# Reading a nanobody interface on an ABM domain-containing protein

The surface this nanobody covers is mostly helical, a mix of exposed hydrophobic side chains and charged or polar ones, with strand residues alongside. It belongs to an ABM domain-containing protein from Propionibacteriales. All structures and binding outcomes here come from computation, not measurement.

Target sequence: MFIEVIQGHVTNPGALRASVERWVEYLAPRAEGWLGSTSGVAADGTAIALAMFDSEAAALATNKQADQAAWRRAAEVLFTGGVSVHNCSDVMTMLIGYPDEAGFVQVLQCRVANPDRWQALVAQSEAVLRRERPEILGTVIAVHDDDPARITEAVYFTSEFEARVGEQKALLSPEVSRVFHDMRTDLTYIDIHEPWLHRLPM

Starting nanobody: QVQLQESGGGLVQAGGSLRLSCAASGSISSRDVMGWYRQAPGKQRELVAVILGSRTRLADSVKGRFTISRDNAKNTVYLQMDSLRPEDTAVYYCNALLGYGLPNAYWGQGTQVTVSS

A model of the two together, with the target as the first chain:
Amino acid sequence: MFIEVIQGHVTNPGALRASVERWVEYLAPRAEGWLGSTSGVAADGTAIALAMFDSEAAALATNKQADQAAWRRAAEVLFTGGVSVHNCSDVMTMLIGYPDEAGFVQVLQCRVANPDRWQALVAQSEAVLRRERPEILGTVIAVHDDDPARITEAVYFTSEFEARVGEQKALLSPEVSRVFHDMRTDLTYIDIHEPWLHRLPM
Amino acid sequence: QVQLQESGGGLVQAGGSLRLSCAASGSISSRDVMGWYRQAPGKQRELVAVILGSRTRLADSVKGRFTISRDNAKNTVYLQMDSLRPEDTAVYYCNALLGYGLPNAYWGQGTQVTVSS
């Protein structure tokens, strides 16, 4: 699996949503190897998208299509201060429920000293998460190719309120949460209150 | 940084009422989640109530008797405790959780509630 993490700032979330929906309706059918996407705009205008492909080659082939380039140029006009793209060829997914039912997605970006160990710890936590955190529907972890210490993680929740209740309950049993927090630095949150989900689970 | 100050604890007879207050200072907003916990002697700390904006959740053991509310102008969270029982006797802690996970959790020092039979 290959993920493009696309992010920037917008002042018109509705216009960006309409642009993404046009891409899904008109351009996605010709994007061979496209597996789906998670996108949205946080309350502060931070826009983020995880575009998921079965391979880097599929993503490259899609990006070379003239209609894709035209769509991208039109979408970039909606952004203030430019658009960043992080290519991620090292991807882990964990499916606990149905991520396409998510009412809230929290994107975490941070540095981790050992991304392989981080992914292993998350995978080993599946049984605990299934039992303790029923509001978590799944997670995606993408290692940035340009800086392998950097990750983007998306966590799919049933709702924001259930996510916050779950976080409060987790304070009572801190063992797993402490290990994960101790491994991360430069942590940034992007809260997607109304996620735009296409072709999930990944 | 966030600082939390609880008040309103004390001794009360069974069937009585108390109102706990948690005043928050520093960088906290109505979008940050706040809650009340309690710890009885010899027991583990437990979640009592959570508030995020206007949405609330009460523990099953206190539903119908306790209410959590928030005054955004005063940056204060309240726990109204009615129909108090001896088993509600505990130290009550206010909590604020900014973002996700343990490093973003802030706690008050606690206030004692004692319910006599």

Residues are numbered sequentially along each chain, without an antibody numbering scheme. At the start, the binder's CDR2 lies against the target's Glu160, Phe161, Arg164 and Val165. Its framework meets target Gln168 and Leu172, and its CDR3 reaches from Tyr189 across to Leu171 and His181. Each step applies mutations to the baseline, the best design so far.

## Step 1. T56S+L102V

Under evaluation is T56S+L102V, and the resulting binder is predicted to hold the target about as tightly as the baseline. In CDR2, Thr56 only grazes target Phe161, as does serine. In CDR3, Leu102 rests on target Leu171, Pro174 and Arg178, while the shorter valine keeps just Leu171. Binder Arg31 gains a hydrogen bond to His193 and Arg57 leaves Val165, so gains and losses may cancel. The baseline stays.

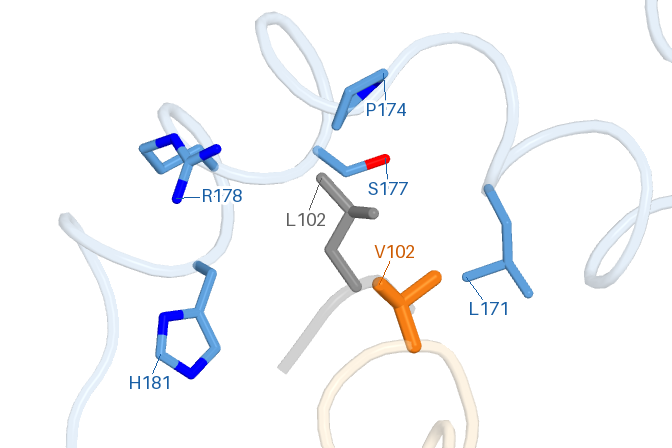
L102V near target Leu171, Pro174 and Arg178, with the old side chain gray, the new one orange and target residues blue. In every panel, a dashed line is a polar contact in that particular model; only those that persist from model to model count as bonds in the text.

## Step 2. R31L+R55I

The R31L+R55I variant is predicted to be a far worse binder than the baseline. Arg31 in CDR1 lightly brushes target Ala43 and His193, and Arg55 in CDR2 lies against Phe161. The variant cannot be placed reliably, so there are no new contacts to read. Removing positive charge near the target's acidic Glu160 and Glu162 may contribute. Neither mutation is kept.

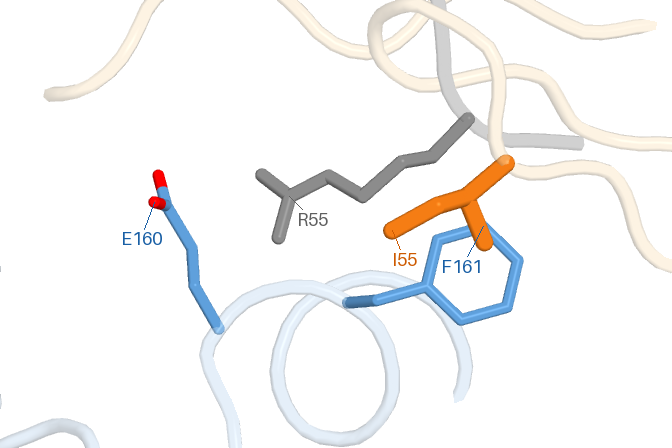
R55I beside target Glu160 and Phe161.

## Step 3. L52V+R57K

Were the binder to take on L52V+R57K, the expected result would be a loss of binding. In CDR2, Leu52 sits against target Glu160, Phe161 and Arg164, while Arg57 contacts Phe161 and Val165 and forms a salt bridge with Glu162. Valine shortens the reach, and lysine keeps the charge but lacks arginine's flat guanidinium group. Either could matter, but no trustworthy pose emerges to tell us. The baseline stands.

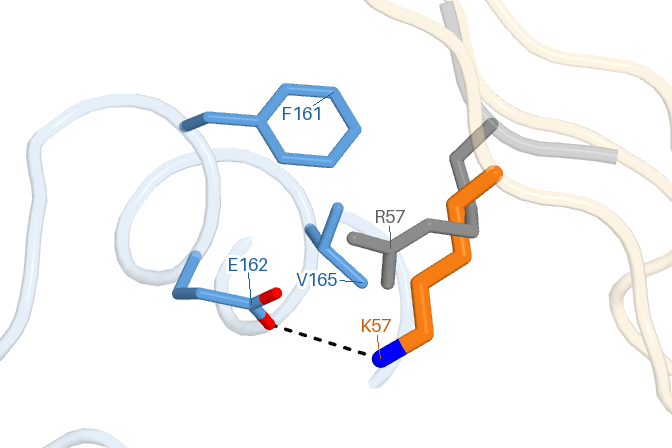
R57K with target Phe161, Glu162 and Val165.

## Step 4. R55L+T56L

With R55L+T56L, the modelled binder is looser than the baseline. Leu55 lies on target Phe161 as arginine does, and Leu56 remains as marginal as threonine. Binder Arg31 even gains a salt bridge to Glu160. The contacts do not explain the decline, and both mutations are dropped.

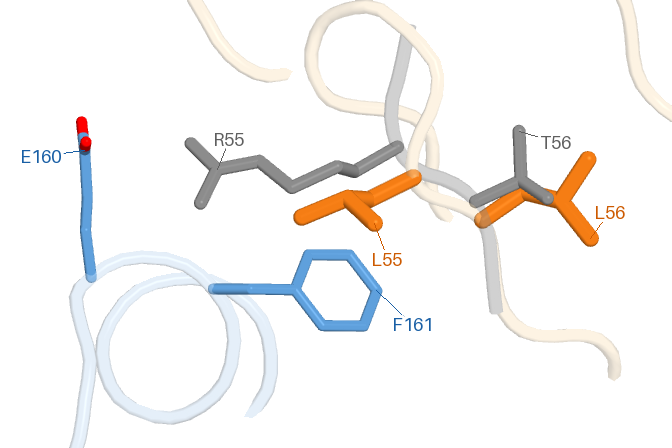
R55L+T56L next to target Glu160 and Phe161.

## Step 5. L52F+G99R

The L52F+G99R variant is predicted to bind far better than the baseline. Phe52 meets the same target residues as leucine: Glu160, Phe161 and Arg164. Its broad ring plausibly suits both the neighboring aromatic ring and the arginine. In CDR3, Gly99 hardly reaches the target, whereas Arg99 lies against Tyr189.

Binder Val33 gains a backbone hydrogen bond to Gln168, although Tyr37 and Leu47 lose their packing there and Leu102 leaves Arg178. The credit belongs to the pair, and both mutations enter the baseline.

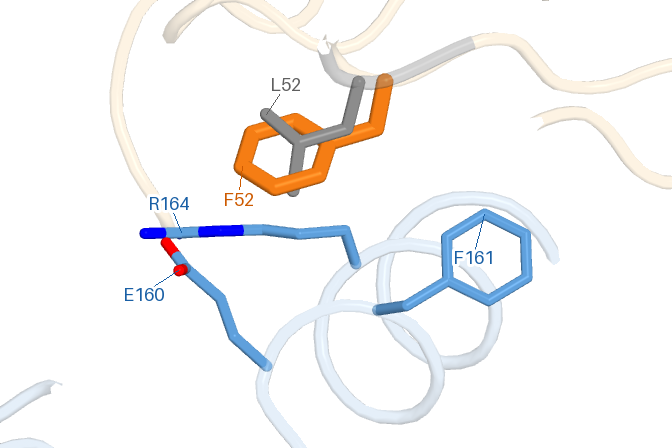
L52F among target Glu160, Phe161 and Arg164.

## Step 6. F52I+R55Q

Adopting F52I+R55Q would bring a large predicted loss of binding. Ile52 retains target Phe161 and Arg164 but no longer reaches Glu160. Gln55 still touches Phe161, without arginine's charge, and binder Arg31 settles against His193. The missing ring and the missing charge are both plausible causes. The baseline is unchanged.

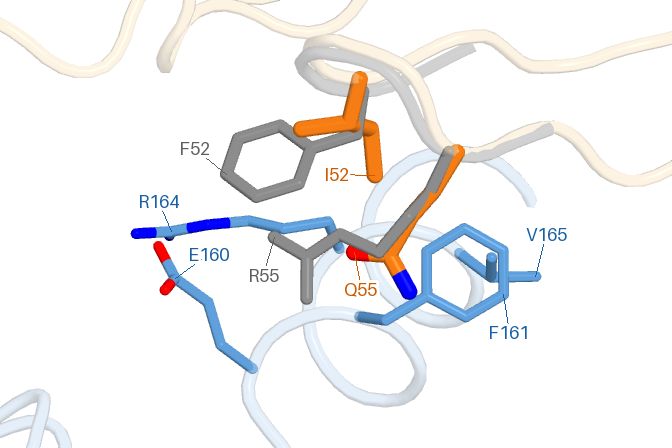
F52I+R55Q with target Glu160, Phe161, Arg164 and Val165.

## Step 7. R55L+R57L

Next comes R55L+R57L, which yields a looser predicted binder than the baseline. Both leucines preserve the arginines' packing, position 55 on target Phe161 and position 57 on Phe161 and Val165. The salt bridge to Glu162 disappears, however, and leucine apparently offers nothing to make up for the lost charges. The pair is set aside.

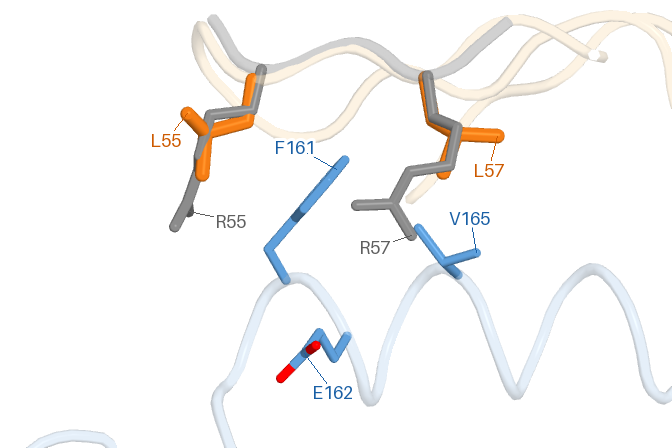
R55L+R57L near target Phe161, Glu162 and Val165.

## Step 8. R57Y+Y100S

The R57Y+Y100S variant is computed to be a better binder than the baseline. Tyr57 gives up the salt bridge to target Glu162 but keeps Phe161 and Val165 and extends to Lys169. That bridge is therefore dispensable in this combination.

In CDR3, Tyr100 rests on target Tyr189 and makes a backbone hydrogen bond to it. Ser100 loses that bond, keeps the packing, and hydrogen-bonds to Gln106 and Glu167, suggesting that a small hydroxyl side chain fits this polar spot. Binder Tyr37 and Leu47 also regain their packing on Gln168. Both mutations join the baseline.

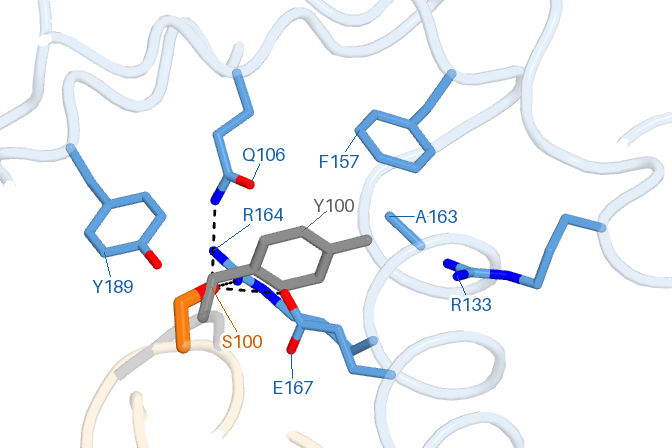
Y100S amid target Gln106, Glu167 and Tyr189.

## Step 9. R55L+L102R

Were the binder to acquire R55L+L102R, predicted binding would weaken. Leu55 again keeps target Phe161. Leu102 now lies against Ser177 and Arg178 in the baseline, but Arg102 merely skims His181, perhaps because a positive side chain is unwelcome beside Arg178.

The effects spread along CDR3. Ser100 loses its hydrogen bonds and packing, Pro103 moves onto target Tyr189, and Arg99 comes near the like-charged Arg164. Neither mutation is retained.

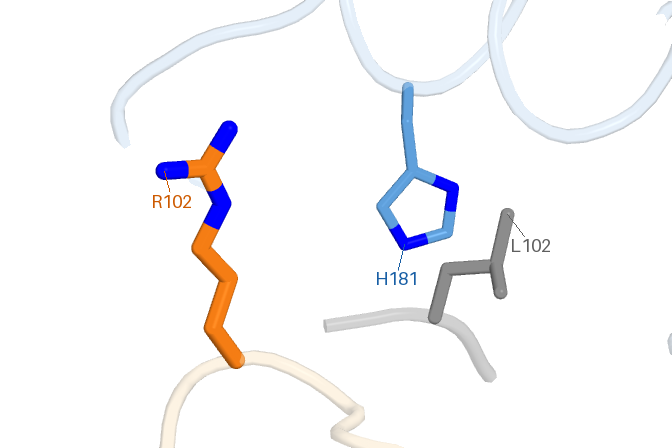
L102R near target His181, with the old binder laid onto the new pose.

## Step 10. G53R+L102R

The combination G53R+L102R gives a binder that is modelled as looser than the baseline. Gly53 in CDR2 has no stable contact, and arginine there only brushes target Glu160. Arg102 gives up leucine's contacts with Ser177 and Arg178 and finds no lasting partner. Ser100 again disengages, and Arg99 again approaches target Arg164. The repetition points toward L102R, though it is not tested alone. The baseline holds.

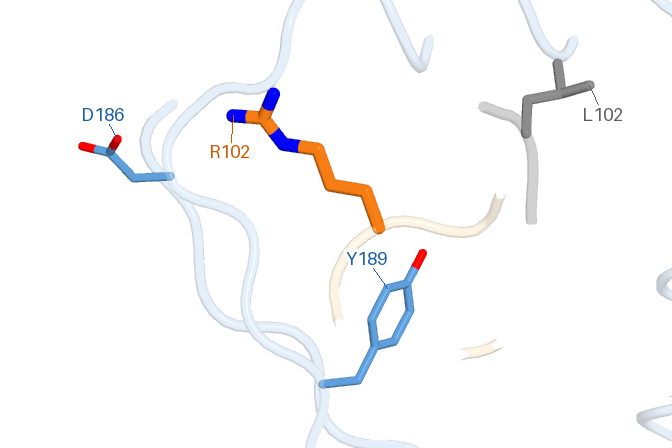
L102R with target Asp186 and Tyr189, the old binder superimposed on the new pose.

## Step 11. G53R+P103I

The G53R+P103I variant is expected to bind worse than the baseline. Here Arg53 forms a salt bridge with target Glu160, which glycine cannot do. But Pro103 rests on His181, while isoleucine makes no consistent contact, and Ser100 loses Gln106, Glu167 and Tyr189. Proline restricts the backbone, so it may help hold CDR3 in shape. Both mutations are discarded despite the new salt bridge.

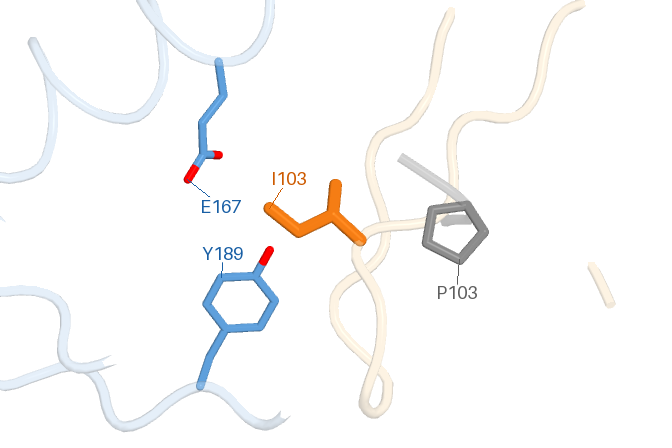
P103I with target Glu167 and Tyr189, the old binder overlaid on the new pose.

## Step 12. R55G+S100Y

Taking on R55G+S100Y would lower predicted binding. Gly55 has no side chain to lay against target Phe161 and scarcely touches it. The restored Tyr100 leans on Arg164 and Glu167, giving up serine's hydrogen bonds and its contact with Tyr189. This fits a preference for serine, but the loss of Arg55 confounds the comparison. The baseline remains.

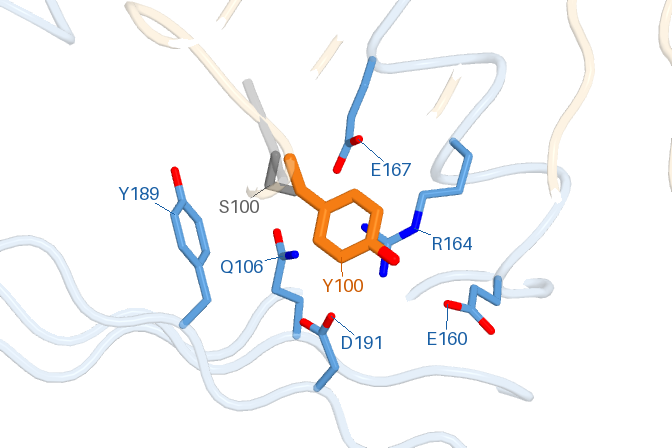
S100Y among target Gln106, Arg164, Glu167 and Tyr189.

## Step 13. F52L+Y57L

With F52L+Y57L, the predicted binder is far looser than the baseline. Leu52 touches the same target residues as phenylalanine, while Leu57 keeps Phe161 and Val165 but falls short of Lys169. Binder Val33 loses its backbone hydrogen bond to Gln168 and Ser100 its bond to Glu167, although Arg99 gains packing on Tyr189. Hydrophobicity alone seems insufficient here, and the size and flatness of the rings probably matter. Both aromatics stay.

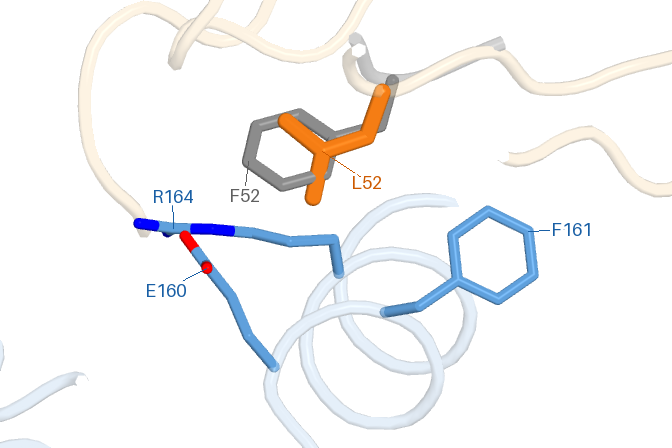
F52L against target Glu160, Phe161 and Arg164.

## Step 14. F52V+G101S

The F52V+G101S variant is a worse predicted binder than the baseline. Val52 keeps target Phe161 and Arg164 but loses Glu160, as isoleucine does. CDR3 position 101 has no steady partner as either glycine or serine, yet the loop's contacts shift. Ser100 lets go, Leu102 moves onto Tyr189, and Arg99 pairs with Asp191 while nearing Arg164. Glycine may permit a backbone shape that serine disfavors. The mutations are not carried forward.

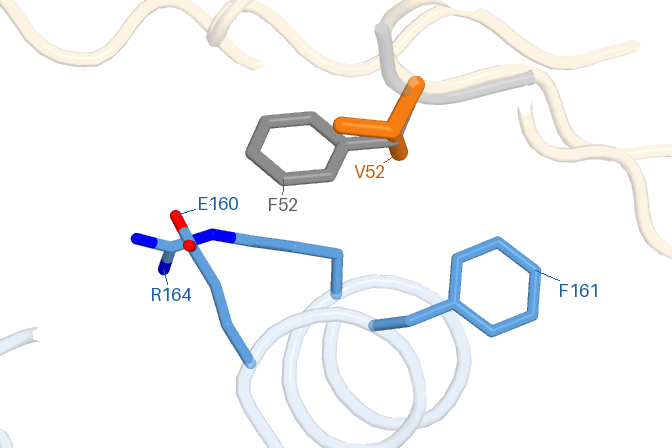
F52V beside target Glu160, Phe161 and Arg164.

## Step 15. R31T+N95Y

Were the binder to carry R31T+N95Y, a large loss of binding would be expected. In the baseline, Arg31 forms a salt bridge with target Glu160 and a hydrogen bond to His193, while Asn95, at the base of CDR3, hydrogen-bonds to Gln168. Threonine cannot supply the salt bridge, and tyrosine may crowd Gln168. These ideas remain uncertain because the variant has no dependable pose. The baseline is kept.

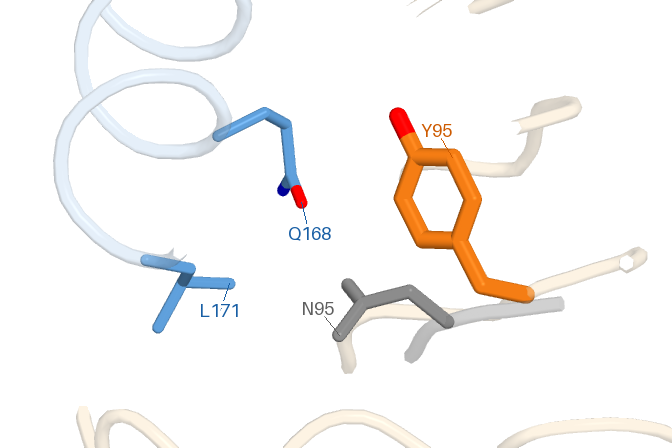
N95Y near target Gln168 and Leu171.

## Step 16. M34L+R55I

Under evaluation is M34L+R55I, and its computed binding is weaker than the baseline's. CDR1 position 34 only grazes target Gln168 with either side chain. Ile55 keeps Phe161 and adds Glu160, but other packing comes apart: binder Val33 leaves Arg164, Val50 leaves Val165, and Phe52 leaves Phe161. Arg99 gains Tyr189 and a salt bridge to Asp191 while approaching Arg164, evidently without offsetting the losses. Neither mutation is adopted.

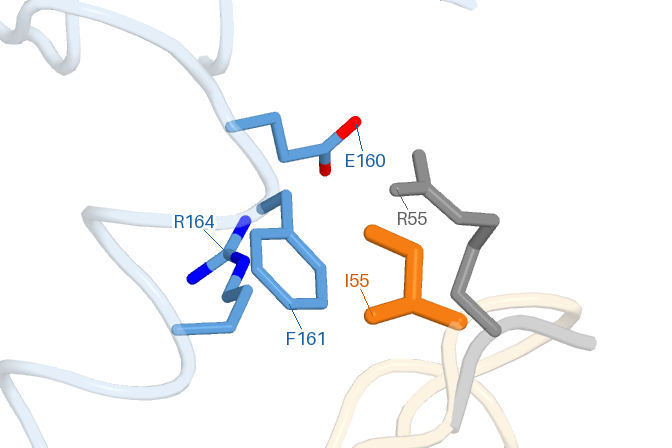
R55I with target Glu160, Phe161 and Arg164, the old binder laid onto the new pose.

## What this target wants from a binder

The best design is the baseline from step 8, carrying L52F+R57Y+G99R+Y100S. It has a confidently modelled interface and is predicted to bind far better than the starting nanobody.

Final nanobody: QVQLQESGGGLVQAGGSLRLSCAASGSISSRDVMGWYRQAPGKQRELVAVIFGSRTYLADSVKGRFTISRDNAKNTVYLQMDSLRPEDTAVYYCNALLRSGLPNAYWGQGTQVTVSS

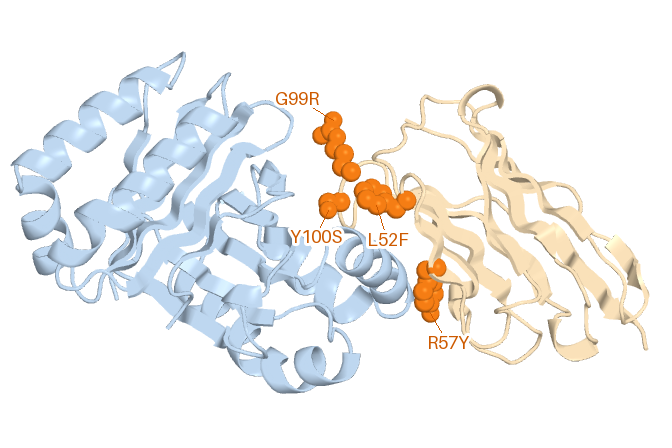
The whole final complex, with the target pale blue, the binder pale orange and side chains that differ from the start as orange spheres.

Because mutations come in pairs, preferences at single positions are inferences. Around target Phe161, the predictions favor aromatic side chains at binder positions 52 and 57, with arginine kept at 55. Every variant replacing Arg55 fares worse, even when the contact with Phe161 survives.

Around target Gln168, they favor keeping the hydrogen bonds from binder Tyr37, Asn95 and the Val33 backbone, with Leu47 and Val50 packing alongside. Binder Arg31 supplies a positive partner for Glu160.

In CDR3, they favor a small polar residue at 100, serine, to meet target Gln106 and Glu167. Gly101, Leu102 and Pro103 are best retained, with the latter two resting on the target's Ser177, Arg178 and His181. Arg99 arrives with a large predicted gain but has no steady contact in the final model, so its role is unclear.

The predictions argue against aliphatic replacements for the CDR2 rings, arginine at 102, and changes that pull Ser100 from its partners, even when they add a salt bridge elsewhere.